Fitting an antibody Fv to the acetylase RimI

The site on the ribosomal protein S18 acetylase RimI from Mucilaginibacter posed a problem of mixed chemistry. Aromatic and aliphatic side chains lay beside acids, bases and exposed loop backbone, so a binder had to cover greasy surface without stranding the polar groups that it stripped of water.

Target sequence: MEFRFAEPNDLKALAAIRGTDDNSESYWFNRISGYYHGTHSPQLALTPRVIIIATDDFRVIGFVAGHLTRRYDFDGELQWIDTIPDYRGRGIATSLFQLLKNWFIEQGTKRICVNCASDNLVALNFYKKNGAVPLNEYWLAWEDIGQGL

Starting Fv: VH: EVQLQESGPSLVKPSQTLSLTCSVTGDSITNRGWSWIRKFPGNKLEYMGYITFRGSTYYHPSLKSRISITRDTSKNQYYLQLNSVTTEDTATYYCARDPFDYWGQGTSVTVSS VL: DIVLTQSPATLSVTPGDSVSLSCRASQSGVLYYHWYQQKSHESPRLLIKYISQLASGIPSRFSGSGSGTDFTLSINSVETEDFGMYFCQQLYGGLLTFGGGTKLEIK

Backbone model:
């Protein structure tokens, strides 16, 4: 199990993790490539941004993405975190999240937010287990990203 | 070109508060995180803490009871206060832009009676 | 708690030699290992970030490698301007830790 920063050649594999058919993979390739290259920005997103990937025998099996933000009182935002189904439940998302937390600390940030639909119980439980506190029906936050590492 | 410069007293008496200023040019302190690091006699570096681009702070746990980092965005400056100093706080103090790609020149501080 | 051990403490070499400086961590920082150079009367300068990435403006004779808890800074054909202190730095558990340094000096 290895971790590294994403490179342009990884972007198709990330889209395949998010997508479930040719149309959704094309959609995700465009979104992730735009995010990576800075040609598309989430609302109020700032630079820098990062994508960290997990690999097993050179196969991309998961990733996490985040960026600095001007969203209200937050310093950073977790954009995406995902793993391929066969590798879920092995702590890979937790490891990716810990690496993103370190990246936020290096950028000199403290308060981090994430958007999560209230009916996505798996993601909600993951974020809460990792120290996030609900703010409203759409958002959770880490008030001090350095705490609990 | 980003430049940082530390300023403040070179001599502080024990039990007093050490106060330092970092003046930043070539970047706005509202765009990045900004850190204080010190180097002790014997060349040991110690990370002290940072202030975020929004003004929130993080302090190394070993200093948390004595340290304060603040800023003045109108002057593009940020500050270190270290309370209740002892001779063990004698060091060269550096300011740096996160993630430590630009450093100030350093200012030498001696704590002595 | 978190300790970075650099060895040797001092390394005496002749210009033109190739050298390796060691950094060993008590806990793995995975990606978060960096190297800094500090020459006499200068501020620290970032050399290597994230194990092996050369920082902007750093000569290619510098390289970084390693995995787990064992990391190496290599200098291929040391030049006279390379003498000084070298520090490794880790981020682990939200804590930024520096190693004790290696002094590279002329033999």
């Amino acid at each position: 199990m290895e971790f590294r920063f994403a490179e342009p050649n990884d972007l198709k594999a990330l889209a395949a993790i998010r997508g479930t058919d040719d149309n959704s993979e094309s959609y995700w390739f465009n979104r992730i490539s735009g995010y990576y290259h800075g040609t598309h920005s989430p609302q109020l997103a700032l630079t820098p941004r990062v994508i960290i990937i997990a690999t097993d025998d050179f196969r991309v099996i998961g990733f996490v993405a985040g960026h600095l933000t001007r969203r209200y009182d937050f310093d950073g935002e977790l954009q995406w975190i995902d793993t391929i189904p066969d590798y879920r439940g092995r702590g890979i998302a937790t490891s990716l999240f810990q690496l993103l937390k370190n990246w936020f600390i290096e950028q000199g940030t403290k308060r981090i937010c994430v958007n999560c639909a209230s009916d996505n119980l798996v993601a909600l439980n993951f974020y809460k287990k990792n120290g996030a506190v609900p703010l409203n029906e759409y958002w959770l936050a880490w008030e001090d990203i350095g705490q609990g590492l | 070109e980003v430049q940082l410069q530390e300023s403040g007293p070179s001599l502080v008496k024990p039990s007093q508060t050490l106060s330092l200023t970092c003046s930043v040019t070539g970047d706005s302190i509202t765009n990045r995180g900004w850190s204080w690091i010190r180097k002790f006699p014997g060349n040991k570096l110690e990370y002290m803490g940072y202030i975020t681009f929004r003004g929130s702070t993080y302090y190394h746990p070993s200093l948390k009871s004595r340290i304060s980092i603040t800023r003045d965005t109108s002057k593009n400056q940020y500050y270190l206060q270290l309370n209740s100093v002892t001779t063990e706080d004698t060091a060269t103090y550096y300011c740096a832009r996160d993630p430590f790609d630009y450093w100030g020149q350093g200012t030498s501080v001696t704590v002595s009676s | 708690d978190i300790v970075l051990t650099q060895s040797p403490a001092t390394l005496s070499v002749t210009p033109g030699d190739s050298v390796s400086l060691s950094c060993r961590a008590s806990q793995s920082g995975v990606l978060y290992y960096h190297w800094y150079q500090q020459k006499s009367h200068e501020s620290p300068r970032l050399l290597i970030k994230y194990i092996s990435q050369l920082a902007s403006g750093i000569p290619s004779r510098f390289s970084g490698s390693g995995s787990g808890t064992d990391f190496t800074l290599s200098i291929n054909s040391v030049e006279t301007e390379d003498f000084g202190m070298y520090f490794c730095q880790q981020l682990y558990g939200g804590l930024l830790t520096f190693g004790g340094g290696t002094k590279l000096e002329i033999k």

Every structure and binding outcome here was predicted from a modeled interface, and none was measured. Binder residues are marked VH or VL, and numbering runs sequentially along each chain rather than by an antibody scheme. Each round made a single substitution in the parent sequence, meaning the best design so far.

Round 1 made VL Y50M in CDR-L2, where the tyrosine lay against target F5 and hydrogen-bonded to E106. The variant showed a large loss in predicted affinity and was dropped. It could not be placed reliably on the target, so its contacts were unknown. Methionine offers neither a flat ring nor a side-chain hydrogen-bond donor, and either lack may have mattered.

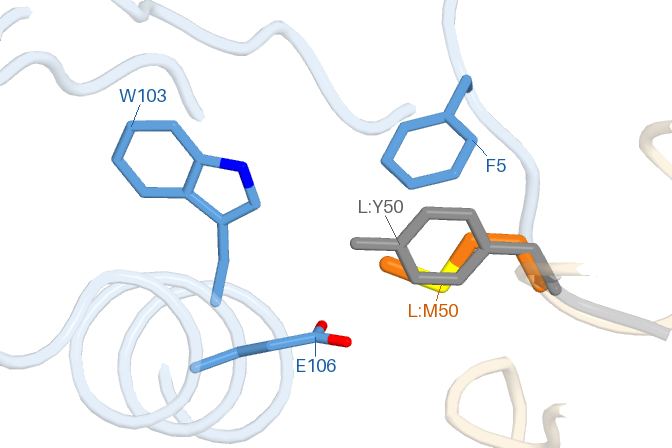
VL Y50M is shown with the old side chain in gray, the new one in orange, and target F5, W103 and E106 in blue. Here and below, any dashes link polar atoms that lie close in one sampled model; some don't hold up in repeat predictions, and the text doesn't count them.

Round 2 tried VH N31E in CDR-H1, replacing an asparagine that only grazed target R70. According to the structural model, binding was essentially unaffected, and the parent sequence stayed. The glutamate found no lasting contact, which suggested that an opposite charge nearby was not enough to produce a salt bridge.

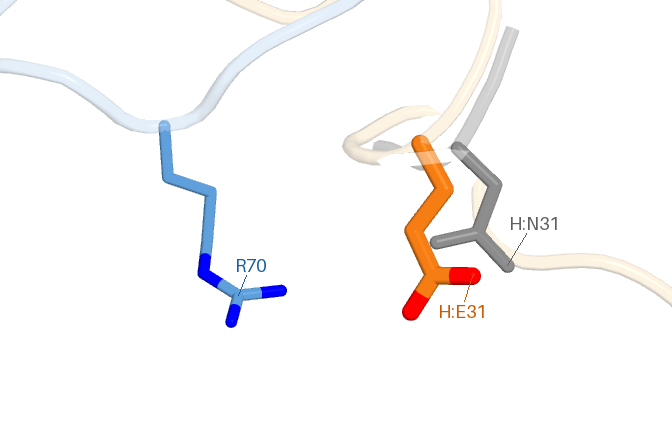
VH N31E is shown beside target R70.

Round 3 introduced VH R54D in CDR-H2. The arginine hydrogen-bonded to the target backbone at T69, R70, Y72 and F74, touched D73 and formed a salt bridge with D75. The binder bearing aspartate was predicted to fall far short of the parent sequence and was discarded. No dependable binding geometry emerged. A plausible cause was repulsion between the new carboxylate and target D73 and D75.

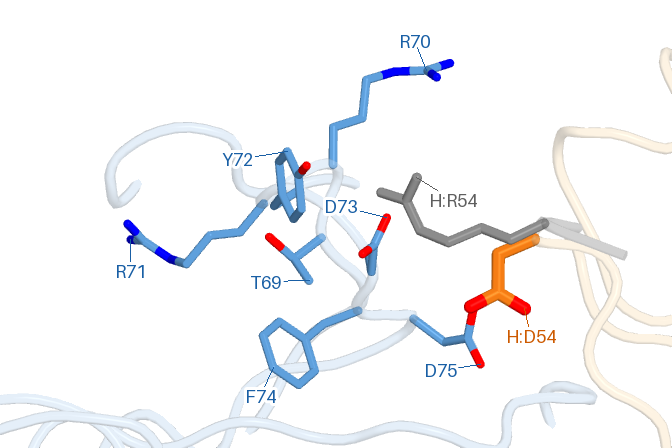
VH R54D is laid onto the earlier design's pose, beside the target stretch from T69 to D75.

Round 4 made VL Y32F in CDR-L1. The tyrosine rested on target L99, N102, W103 and E106 and hydrogen-bonded to the backbone of L99 and W103. Once the substitution was made, the binder was expected to grip more tightly, and it became the parent sequence. Phenylalanine kept the same packing partners without the hydrogen bonds. Helical backbone is usually already bonded internally, so the hydroxyl may never have repaid the cost of losing its water.

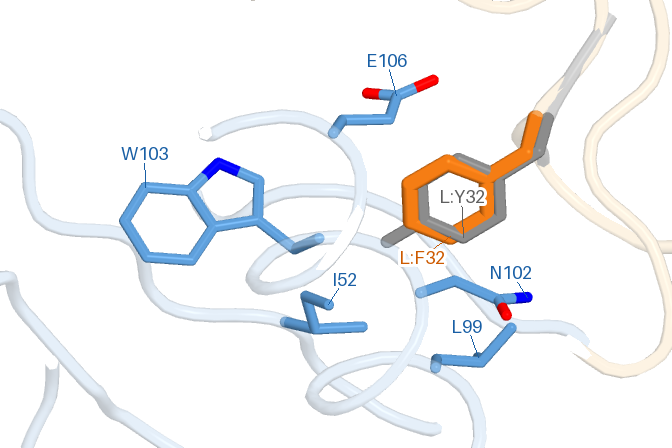
VL Y32F is shown with target I52, L99, N102, W103 and E106.

Round 5 tested VL G94L in CDR-L3, where the glycine brushed target N102, I105 and L149. This rendered the modeled binder far less potent at binding, so glycine stayed. The leucine did reach target I105, G146 and L149, and VH S56 gained contact with target K110, so the contacts did not explain the loss. Perhaps the loop needed glycine's small size or backbone freedom.

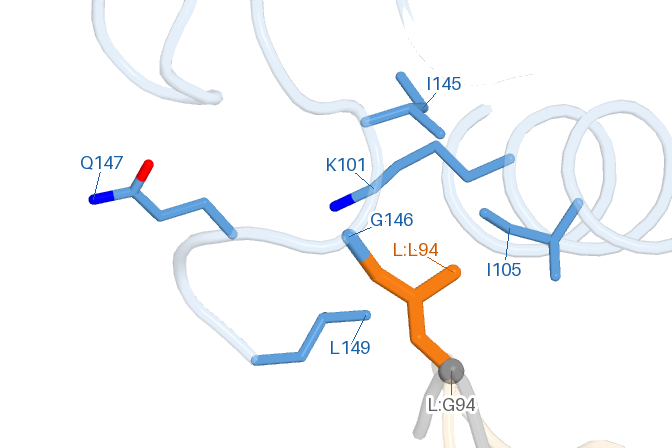
VL G94L is shown with target residues including I105, G146 and L149.

Round 6 made VL Y50H, again replacing the tyrosine that met target F5 and E106. The variant's predicted affinity came out about even with the parent sequence, which was kept. Histidine preserved both the packing and the hydrogen bond to E106. Taken with the methionine result, this suggested that the position called for a ring able to donate a hydrogen bond.

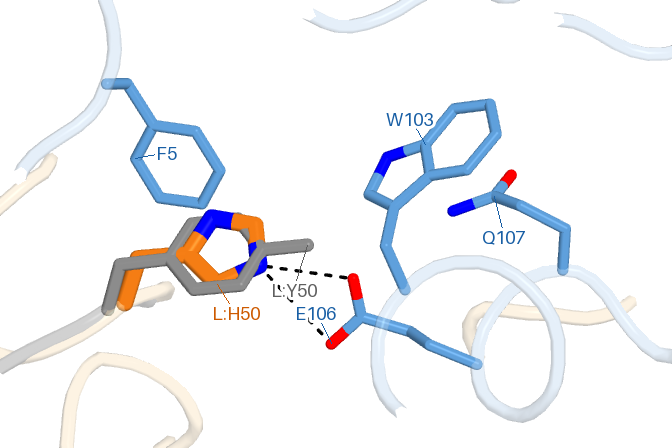
VL Y50H is shown with target F5, W103, E106 and Q107.

Round 7 put VL L31K into CDR-L1, where the leucine lay along target strand residues F3, R4 and F5. Assessed against the target, the variant had a steep drop in computed affinity and was set aside. Its placement was too uncertain to assign contacts. Lysine probably suited this patch poorly because it brought a positive charge up to aromatic rings and an arginine.

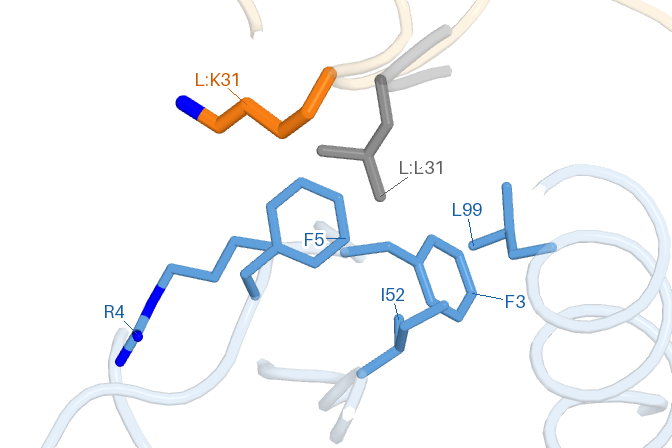
VL L31K is shown with target F3, R4, F5, I52 and L99.

Round 8 made VH F53L in CDR-H2, whose phenylalanine at this stage leaned only on target D75. The model indicated a large increase in binding, and the substitution joined VL Y32F in the parent sequence. Leucine touched target L68 as well as D75. Nearby, VH R32 gained packing against target P48, VH G33 formed a backbone-to-backbone hydrogen bond with target Q107, and VH T52 bonded to target D75. VH R54 lost its bond to the target F74 backbone, and VL V30 left target F3. The smaller side chain may have let the VH loops settle more snugly, spreading the benefit beyond the substituted position.

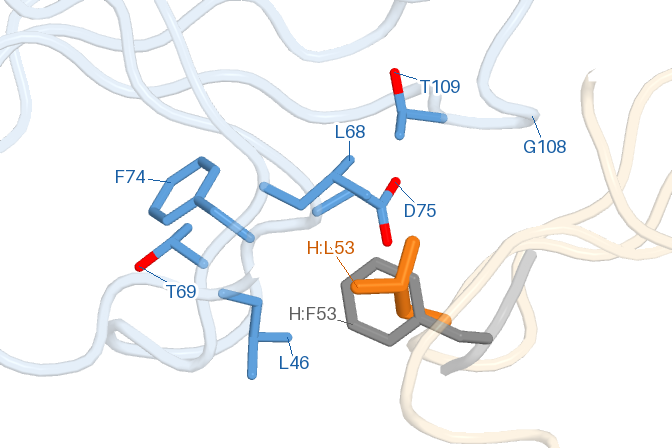
VH F53L is shown with target residues including L46, L68 and D75.

Round 9 tried VL L91G in CDR-L3, removing a side chain that sat against target N102 and E106. The binder bearing glycine underperformed the parent sequence in the prediction and was not kept. Glycine held no stable contact. VL Y92 picked up a hydrogen bond to target N102 and packing with N102 and I105, but VH R54 and VH S56 lost packing. The rearrangement apparently could not replace the leucine's coverage of the helix.

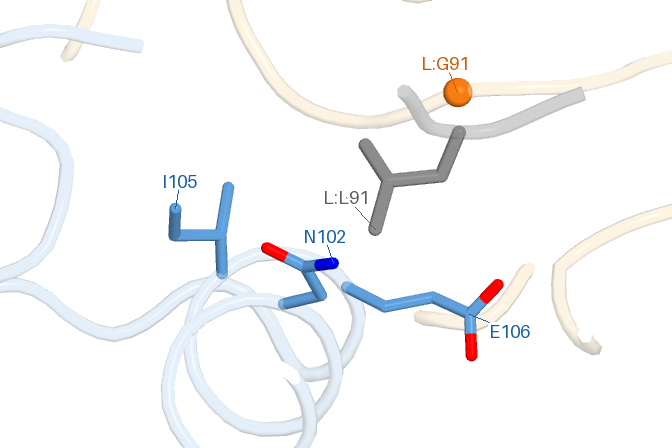
VL L91G is shown with target N102, I105 and E106.

Round 10 introduced VH T52W in CDR-H2. The threonine hydrogen-bonded to target D75 and fitted against G108 and T109. With tryptophan in place, the binder was expected to hold on far more loosely, so threonine remained. The indole touched target G108, T109, K110 and D144 but made no bond to D75. Despite gains elsewhere, including a salt bridge from VH R54 to target D75, VH N31, R32 and G33 lost their respective contacts with target R70, P48 and Q107. The bulky ring probably pushed CDR-H1 away.

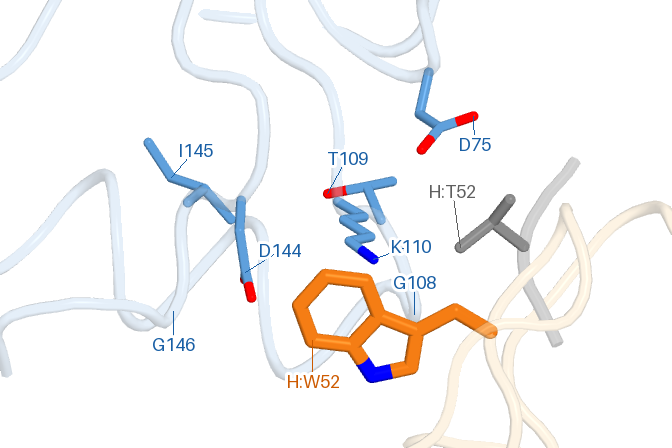
VH T52W is shown with target residues including D75, G108, T109, K110 and D144.

Round 11 made VL L95V at a CDR-L3 position with no persistent target contact. This left the modeled binder neither more nor less potent at binding, and it was not adopted. Valine also stayed clear of the target, which likely explained the tolerance, although VH R54 lost its bond to the target Y72 backbone and VH S56 left target K110.

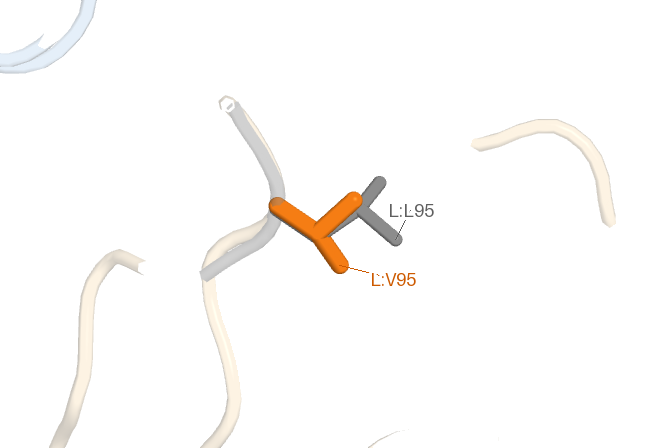
VL L95V is shown with no target residue close enough to draw.

Round 12 tested VH R32E in CDR-H1, where the arginine lay against target P48. Predicted affinity came out far behind the parent sequence, and the variant was dropped. Glutamate did not engage the target, and the links from VH G33 to target Q107, VH L53 to target L68 and the VH R54 backbone to target D75 disappeared. The arginine may have helped seat both loops.

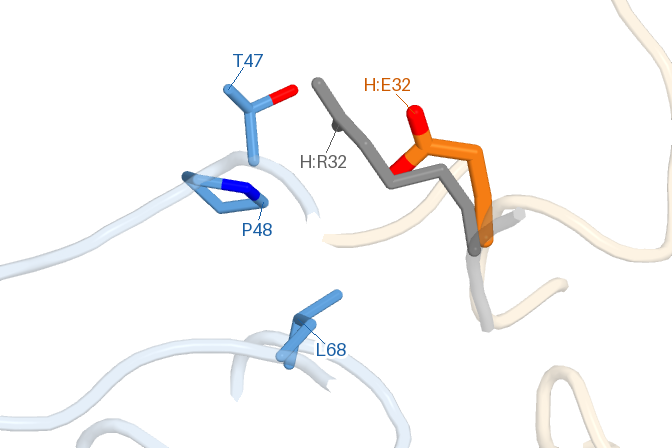
VH R32E is shown with target T47, P48 and L68.

Round 13 replaced the same arginine beside target P48 through VH R32N. This variant registered a loss in computed affinity, milder than with glutamate, and arginine was retained. Asparagine also missed P48, while VH R54 shifted from target Y72, F74 and D75 toward T69 and R70. Both replacements seemed to lack arginine's reach, with the negative charge possibly adding a further penalty.

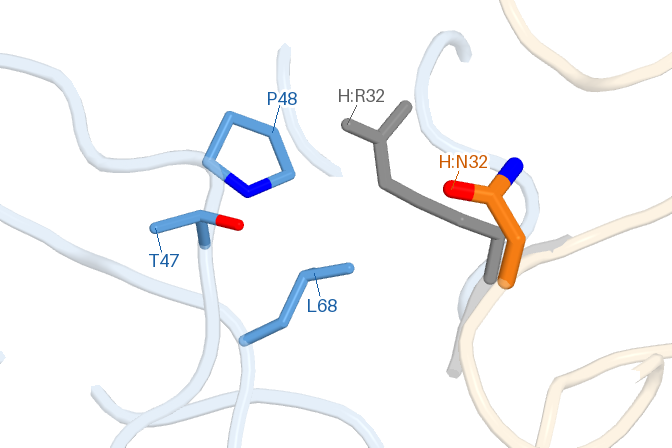
VH R32N is shown with target T47, P48 and L68.

Round 14 made VH R54Y. By now the arginine bonded to the target Y72 backbone, lay along D73, F74 and D75, and formed a salt bridge with D73, while its own backbone bonded to D75. According to the model, binding was about unchanged, so the parent sequence stood. Tyrosine kept only the packing against D73 and the backbone bond to D75. The salt bridge therefore looked dispensable, and the earlier aspartate result more likely reflected an added acid or a much shorter side chain.

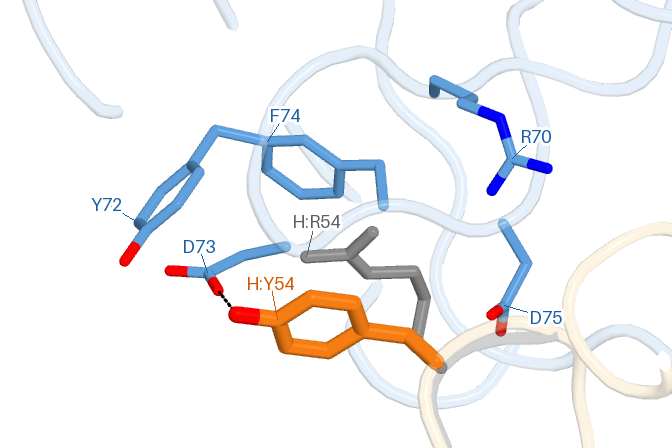
VH R54Y is shown with target R70, Y72, D73, F74 and D75.

Round 15 tried VL Q53R in CDR-L2, where the glutamine made glancing contact with target F5. The binder bearing arginine was predicted to perform like the parent sequence and was not carried forward. Arginine likewise only skimmed F5, consistent with a rim position where the charge could remain in water.

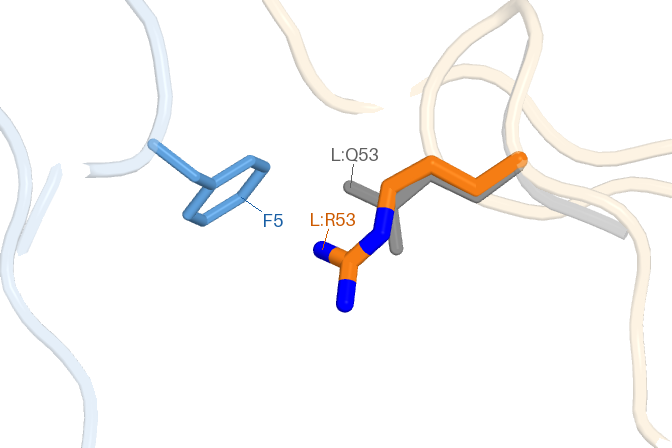
VL Q53R is shown beside target F5.

Round 16 made VH L53Y, replacing the leucine that nestled against target L68 and D75. Once this change was made, the expected grip was far looser, and leucine stayed. Tyrosine touched target L46 and D75 and hydrogen-bonded to the backbone of T69 and D75, but it gave up L68. VH R32 also left target P48, and VH R54 lost its packing and backbone bond with target D75. As with phenylalanine, an aromatic ring here appeared to hinder the neighboring residues.

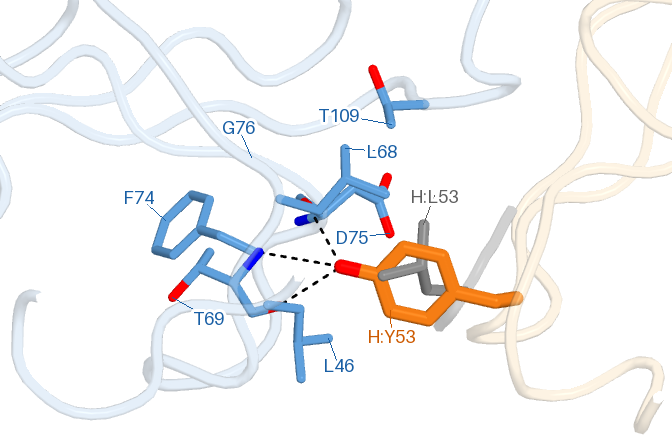
VH L53Y is shown with target residues including L46, L68, T69 and D75.

The best design overall carried VL Y32F and VH F53L. It was predicted to bind far better than the starting Fv, and its interface was modeled with confidence.

Final sequence: VH: EVQLQESGPSLVKPSQTLSLTCSVTGDSITNRGWSWIRKFPGNKLEYMGYITLRGSTYYHPSLKSRISITRDTSKNQYYLQLNSVTTEDTATYYCARDPFDYWGQGTSVTVSS VL: DIVLTQSPATLSVTPGDSVSLSCRASQSGVLFYHWYQQKSHESPRLLIKYISQLASGIPSRFSGSGSGTDFTLSINSVETEDFGMYFCQQLYGGLLTFGGGTKLEIK

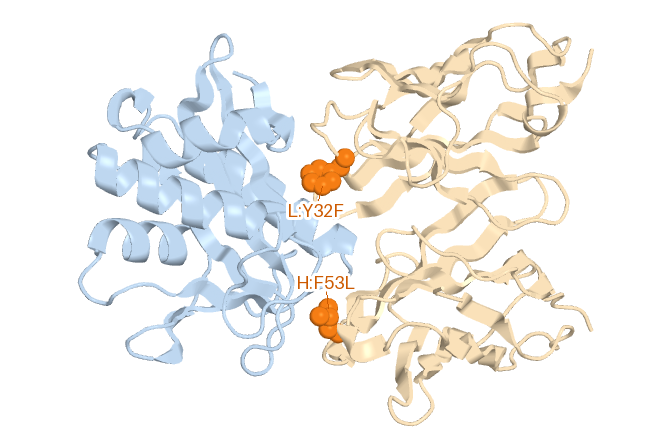
The whole final complex is shown with the target in pale blue, the binder in pale orange and the side chains that differ from the start as orange spheres.

On the VL side, the predictions favored nonpolar cover for the target's strand and helix: leucine at VL 31 against R4 and F5, phenylalanine at VL 32 against L99, N102, W103 and E106, and leucine at VL 91 against N102 and E106. Target E106 kept polar partners in VL H34 and a hydrogen-bonding ring, tyrosine or histidine, at VL 50.

On the VH side, they favored a compact fit around target D75, with a small hydrogen-bonding threonine at VH 52, a leucine at VH 53 reaching target L68, and a long arginine at VH 32 reaching target P48. Either arginine or tyrosine served at VH 54. The predictions argued against acids at VH 32 or VH 54, lysine at VL 31, methionine at VL 50, stripping the side chain from VL 91, and added bulk at VH 52, VH 53 or VL 94, even where the larger residue made new contacts of its own.